Side-chain changes in a minibinder against a putative phage-related repressor

The target is a putative bacteriophage-related transcriptional repressor from Aurantimonadaceae, possibly a single domain of it.

Target sequence: MAPVYAEKLGIDPGWLLYGEEQRERQPIDVPLVSWVSAGKLQQSEGVTPAQIETFVPVSNLPRGDWIALTVAGDSMNRIAPEGSIIIVNRADDALLNDRFYVFAAAGGEATFKQWRSDPRPMLRPYSTNLDHLAIPAAADEYYVVGRVRRIITDV

Starting minibinder: QLEEELEKAEKKARKYAKYQGRQMADKNNGDPEAIKEAISEAISLYEKLLKELKEEIKKKAKKKKKQ

Predicted starting complex, target first:
Amino acid sequence: MAPVYAEKLGIDPGWLLYGEEQRERQPIDVPLVSWVSAGKLQQSEGVTPAQIETFVPVSNLPRGDWIALTVAGDSMNRIAPEGSIIIVNRADDALLNDRFYVFAAAGGEATFKQWRSDPRPMLRPYSTNLDHLAIPAAADEYYVVGRVRRIITDV
Amino acid sequence: QLEEELEKAEKKARKYAKYQGRQMADKNNGDPEAIKEAISEAISLYEKLLKELKEEIKKKAKKKKKQ
């Protein structure tokens, strides 16, 4: 019975028998959400079907709570030019210096920045456009939506 | 055009159910019984979501005909 249902959904039956190894060989369809939707996700709430614009197939993702967003603007263009797809693990909210995250402020849209702990906690642009200013972490009640672990750029 | 909307709805329901099922299995660190439950719940979610999306498509088609 389980193998028949697994085939109906396109779940690899080997996942039932061999676990994590088989799982990582198949692409995962990661939900692509808007920046507005990403900013409304609470830590305990999952993505709803209405929030999903489409799915992005991504290979070799470990366990996690994955979402995708399309980069708008050039504040992060040294690593993710405009139009790039960022793959974000919502289960990873540990802030490490120099790493990249999606943050949200209360009532605000989500934003993609580099976390910097020195000289003070800040959300830093990573851009060739020097007009973008770092945002002090204390400037709002920011929370971590998730850590960016993959960037997909079409050139 | 109606058939294209229904096909998109089926694909969305299937992908969302798989996504949720994988998340449920991930919470239990690959335990085989939890994986079986995650698959069963994903199938139930697929059927529920597909029904809801089909109803929404039919509602929109009715509104267009009245206009």

None of these binders has been made or tested, so every structure and every effect on binding is a prediction.

The first mutant is K15I, made with the starting design as the template. K15, in the binder's first helix, lies against the target's strand residues D29 and F55. Predicted affinity decreases sharply, and no reliable bound arrangement emerges. Lysine can lay its long chain against an aromatic ring while bringing a positive charge near an aspartate, a combination that the short, branched isoleucine probably cannot replace.

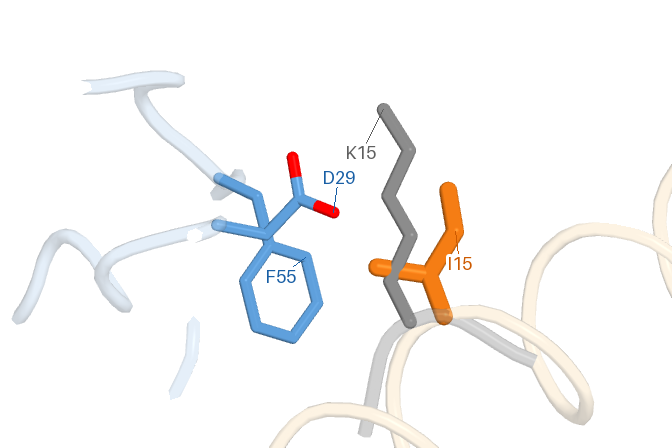
The K15I change beside target D29 and F55, with the old side chain gray, the new one orange and target residues blue. Throughout, dashed lines are the polar contacts of just the one model drawn; the text goes by what most predictions agree on, which may be fewer bonds.

Next comes Y16T. The binder's Y16 hydrogen-bonds to the backbone of target V47 and rests against T48, P49 and I52. The change is computed to be unfavorable. Threonine keeps only the P49 contact, and binder K12 also loses its hold on that proline. Although threonine has a hydroxyl, it seems too short to stand in for tyrosine.

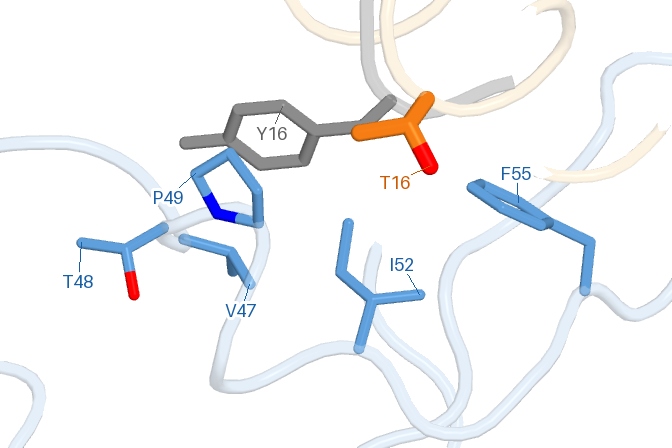
Y16T with target V47, T48, P49, I52 and F55.

Y16K puts lysine in place of the same tyrosine, which lies along the target from V47 to I52. Predicted affinity is much lower, and the model cannot place the binder with any certainty. Length alone apparently does not suffice: a flexible, charged chain lacks the flat face that a ring offers this largely nonpolar patch.

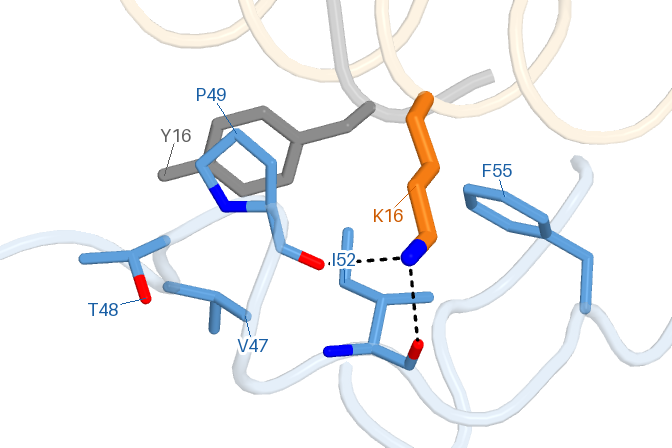
Y16K with target V47, T48, P49, I52 and F55.

D26Q alters the far end of the first helix, where binder D26 forms a salt bridge with target R23 and touches R63. Predicted affinity increases, and this mutant becomes the template. Glutamine gives up the salt bridge but keeps the R63 contact and hydrogen-bonds to the backbone of target G64. Binder R22 also no longer sits near the like charge of target R23. The new bond and the eased repulsion may together outweigh the lost ion pair.

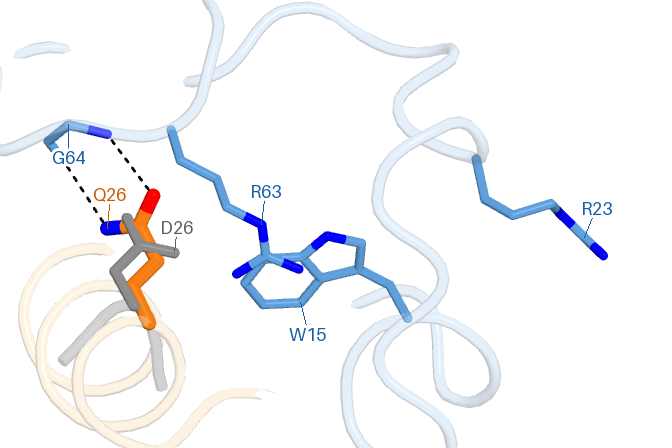
D26Q among target W15, R23, R63 and G64.

Q26M exchanges that glutamine, with its contacts to target R63 and G64, for methionine. Predicted affinity is lower, so Q26 stays. Methionine only grazes both residues. It is similar in length but has no amide, which suggests that the backbone hydrogen bond matters more than filling the space.

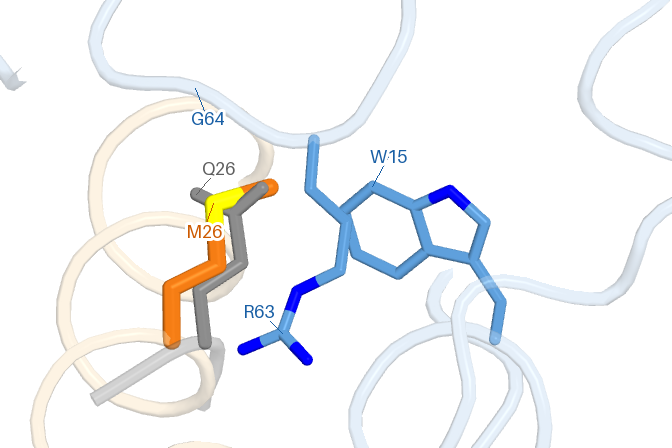
Q26M near target W15, R63 and G64.

Q20M makes the same substitution at binder Q20, which hydrogen-bonds to the backbone of target V47. Predicted affinity is essentially unchanged, and the template keeps Q20. Methionine makes little contact with V47, so this bond appears dispensable, perhaps because binder Y16 already bonds to the same residue's backbone.

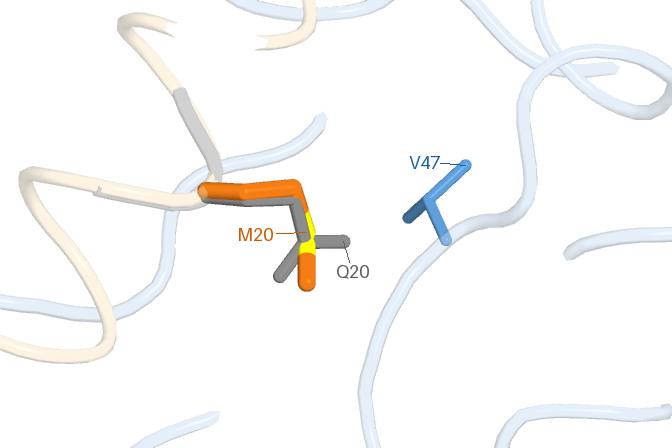
Q20M next to target V47.

In K12F, the residue replaced is a first-helix lysine that leans on target P49 and hydrogen-bonds to its backbone. This change is computed to be favorable and is carried forward. Phenylalanine loses the hydrogen bond but covers target P49, I52 and F55, and binder Y16 now reaches F55 too. The likely benefit is a continuous hydrophobic cluster, with neighboring binder rings shielding these target side chains from water.

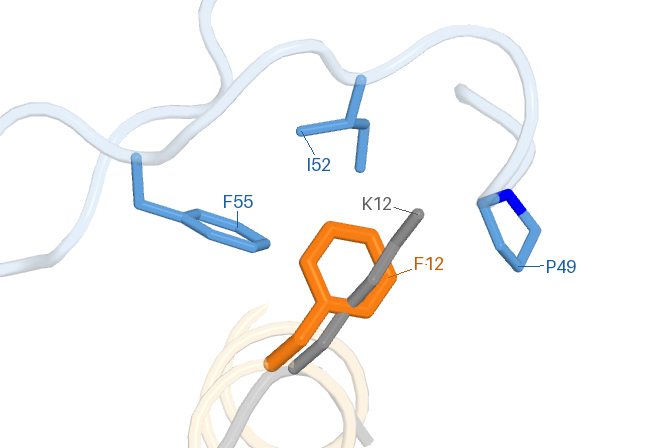
K12F with target P49, I52 and F55.

F12L puts leucine where the phenylalanine spans target P49, I52 and F55. Predicted affinity decreases, and F12 is retained. Leucine touches only F55, while binder Y16 loses that contact. Hydrophobicity alone seems insufficient without the breadth of the ring.

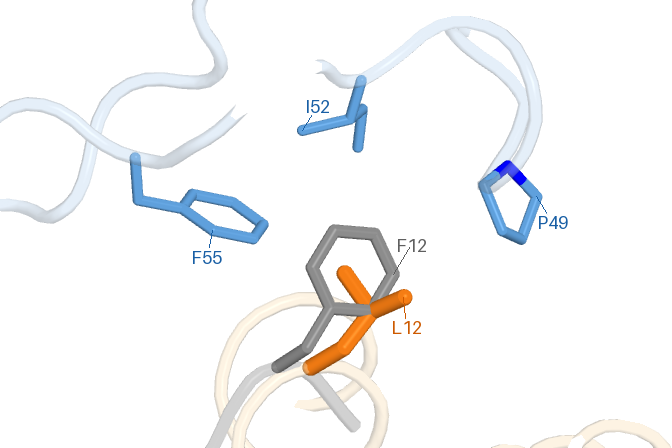
F12L with target P49, I52 and F55.

I35F lies in the binder's second helix, where I35 sits against the target's helical residues L16 and L17. Predicted affinity stays about level, and the template is unchanged. Phenylalanine keeps both contacts and adds target P13, but binder I39 loses L16. The gain and the loss may simply offset each other.

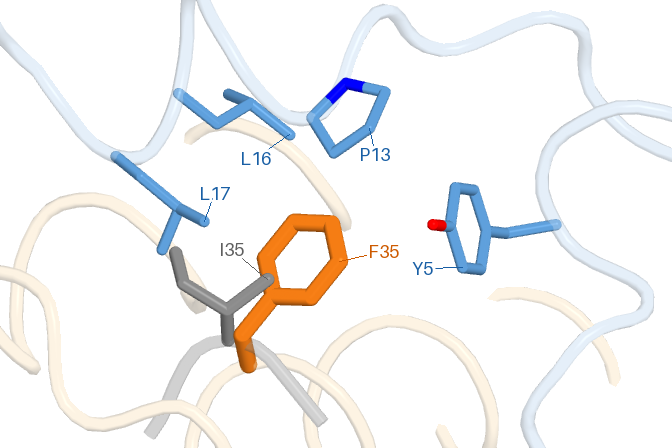
I35F beside target Y5, P13, L16 and L17.

One turn along, I39R replaces an isoleucine that contacts target A6 and L16. The change is computed to be roughly neutral and is not adopted. Arginine rests against target I11 instead. This site may be open enough for the nonpolar stem to lie on the target while the charged tip stays in water.

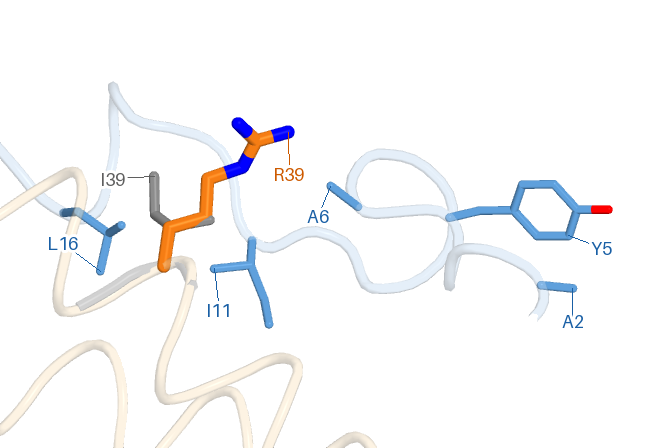
I39R among target A2, Y5, A6, I11 and L16.

I35V shortens the binder isoleucine that meets target L16 and L17. There is little difference in predicted affinity, and I35 remains. Valine retains only L16, while binder I39 picks up target Y5. Since larger and smaller hydrophobic residues fare alike, position 35 probably does not require a precise fit.

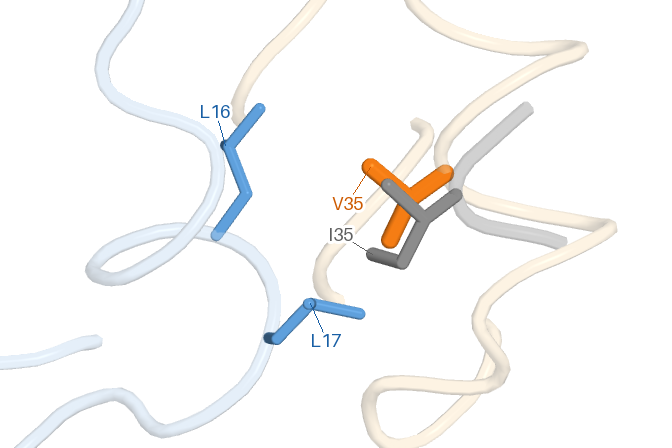
I35V beside target L16 and L17.

I39H introduces histidine at the binder position facing target A6 and L16. Predicted affinity hardly moves, so the template keeps I39. Histidine preserves both contacts, touches target Y5 and hydrogen-bonds to its backbone. An added hydrogen bond need not help, possibly because it replaces one that both partners could make with water.

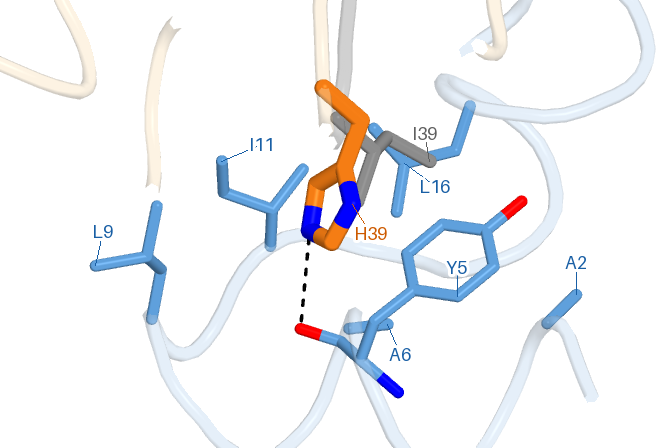
I39H among target A2, Y5, A6, L9, I11 and L16.

Y16T is now made in the template carrying F12 and Q26. Here binder Y16 touches target F55 as well as T48, P49 and I52, and still bonds to the V47 backbone. Predicted affinity decreases steeply, and the tyrosine stays. Threonine reaches only P49 and F55. Binder F12 loses P49, and binder Q23 and Q26 lose packing against target D65 and R63, although binder K15 gains a salt bridge to D29. The tyrosine appears to seat much of the helix, a role that F12 cannot take over.

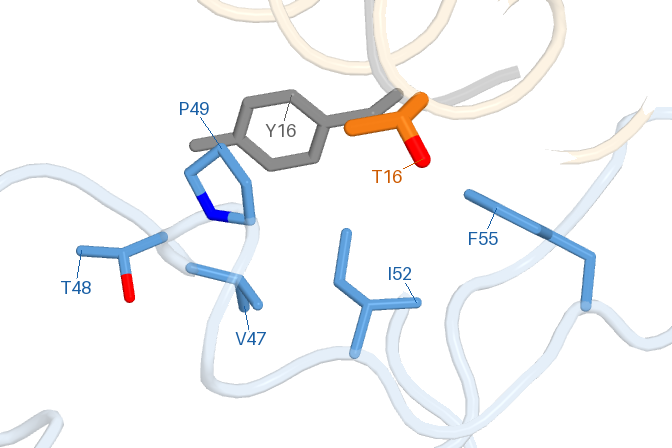
Y16T with target V47, T48, P49, I52 and F55.

The next mutant combines Y19N and K36Y. Binder Y19 lies against target P31 and V47, while K36, in the second helix, only brushes target A2. Together the changes are computed to be unfavorable, and neither is kept. N19 makes faint contact with target D29 and P31, Y36 settles against A2, and binder Y16 loses F55. Removing the ring at position 19 is a plausible cause, but the two effects cannot be separated.

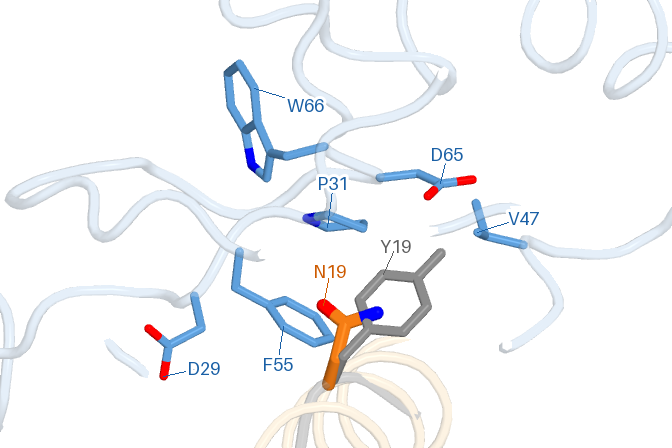
Y19N among target D29, P31, V47, F55, D65 and W66.

R14L replaces a first-helix arginine that rests on target L9. Predicted affinity is about the same, and the template retains R14. Leucine contacts both L9 and I11, and binder K18 and A42 gain contacts nearby. The contacts do not explain why this extra packing brings no benefit.

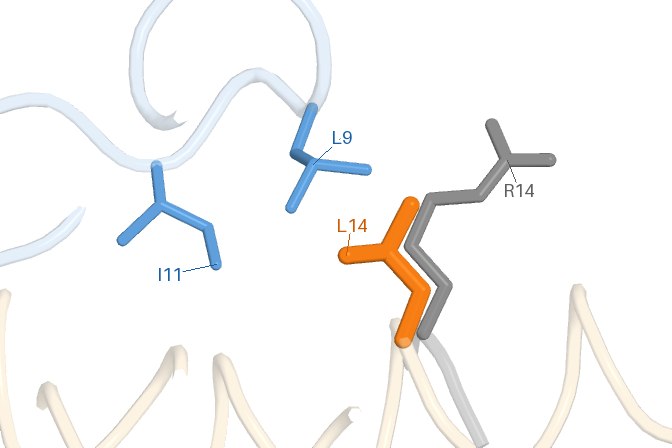
R14L beside target L9 and I11.

F12Y and G21K are made together. Binder F12 covers target P49, I52 and F55, and G21 scarcely reaches target L16. This mutant has lower predicted affinity and is set aside. Y12 keeps I52 and F55 but trades packing against P49 for a bond to its backbone, while K21 touches L16 and bonds to its backbone. The binder shifts on the target, and its R14, K18 and R22 change partners. Either the added hydroxyl or the new bulk at position 21 could be responsible.

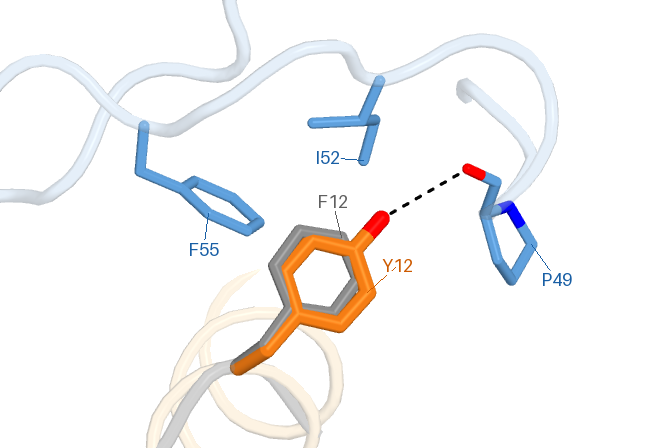
F12Y with target P49, I52 and F55, the old binder overlaid on the new pose.

Another pair is Q23L and S40K. Binder Q23 touches and hydrogen-bonds to the target's loop residue D65, whereas S40, in the second helix, has no lasting contact with the target. Predicted affinity is higher, and the mutant becomes the template. L23 stays against D65 without the hydrogen bond, and K40 only skims target A2. These contacts do not account for the gain. Leucine and lysine both favor helices more than the residues they replace, which might help, but neither change can be credited alone.

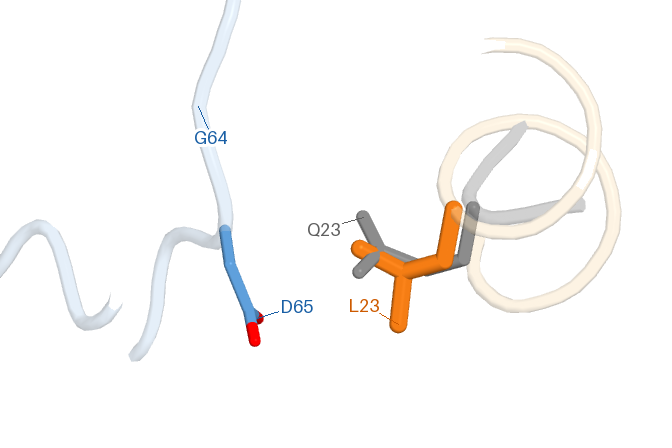
Q23L next to target G64 and D65.

This last template is the best design overall. It carries K12F, Q23L, D26Q and S40K, and its predicted affinity is much higher than that of the starting design.

Final minibinder: QLEEELEKAEKFARKYAKYQGRLMAQKNNGDPEAIKEAIKEAISLYEKLLKELKEEIKKKAKKKKKQ

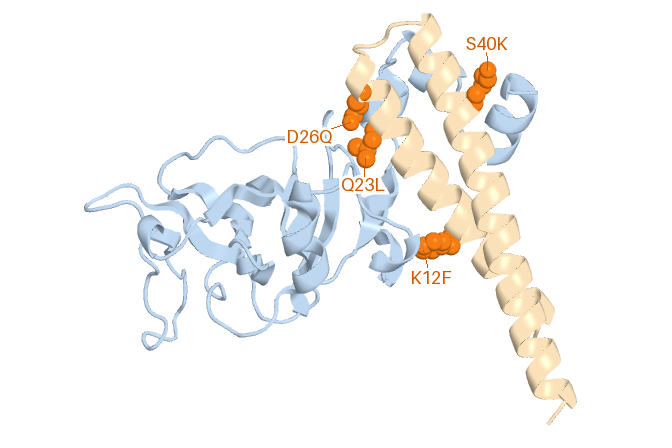
The final complex, with the target pale blue, the binder pale orange and the side chains that differ from the start shown as orange spheres.

The predictions favor a binder whose first helix presents aromatic rings to the target surface formed by V47, T48, P49, I52 and F55. Binder position 16 is best served by tyrosine, which combines broad packing with a hydrogen bond to the V47 backbone, and position 12 by phenylalanine in preference to lysine or leucine. Position 15 favors lysine over isoleucine against target D29 and F55. Position 26 favors glutamine, whose amide reaches the target's G64 backbone. Tyrosine at binder position 19, and leucine at 23 with lysine at 40, are also preferred, though that evidence comes only from paired changes.

Binder positions 14, 35 and 39, which face the target's N-terminal helices, tolerate the substitutions tried without a predicted gain, as does position 20. The predictions weigh most heavily against removing the ring at 16 or putting isoleucine at 15. They also disfavor shrinking the ring at 12, losing the amide at 26, and combining tyrosine at 12 with lysine at 21.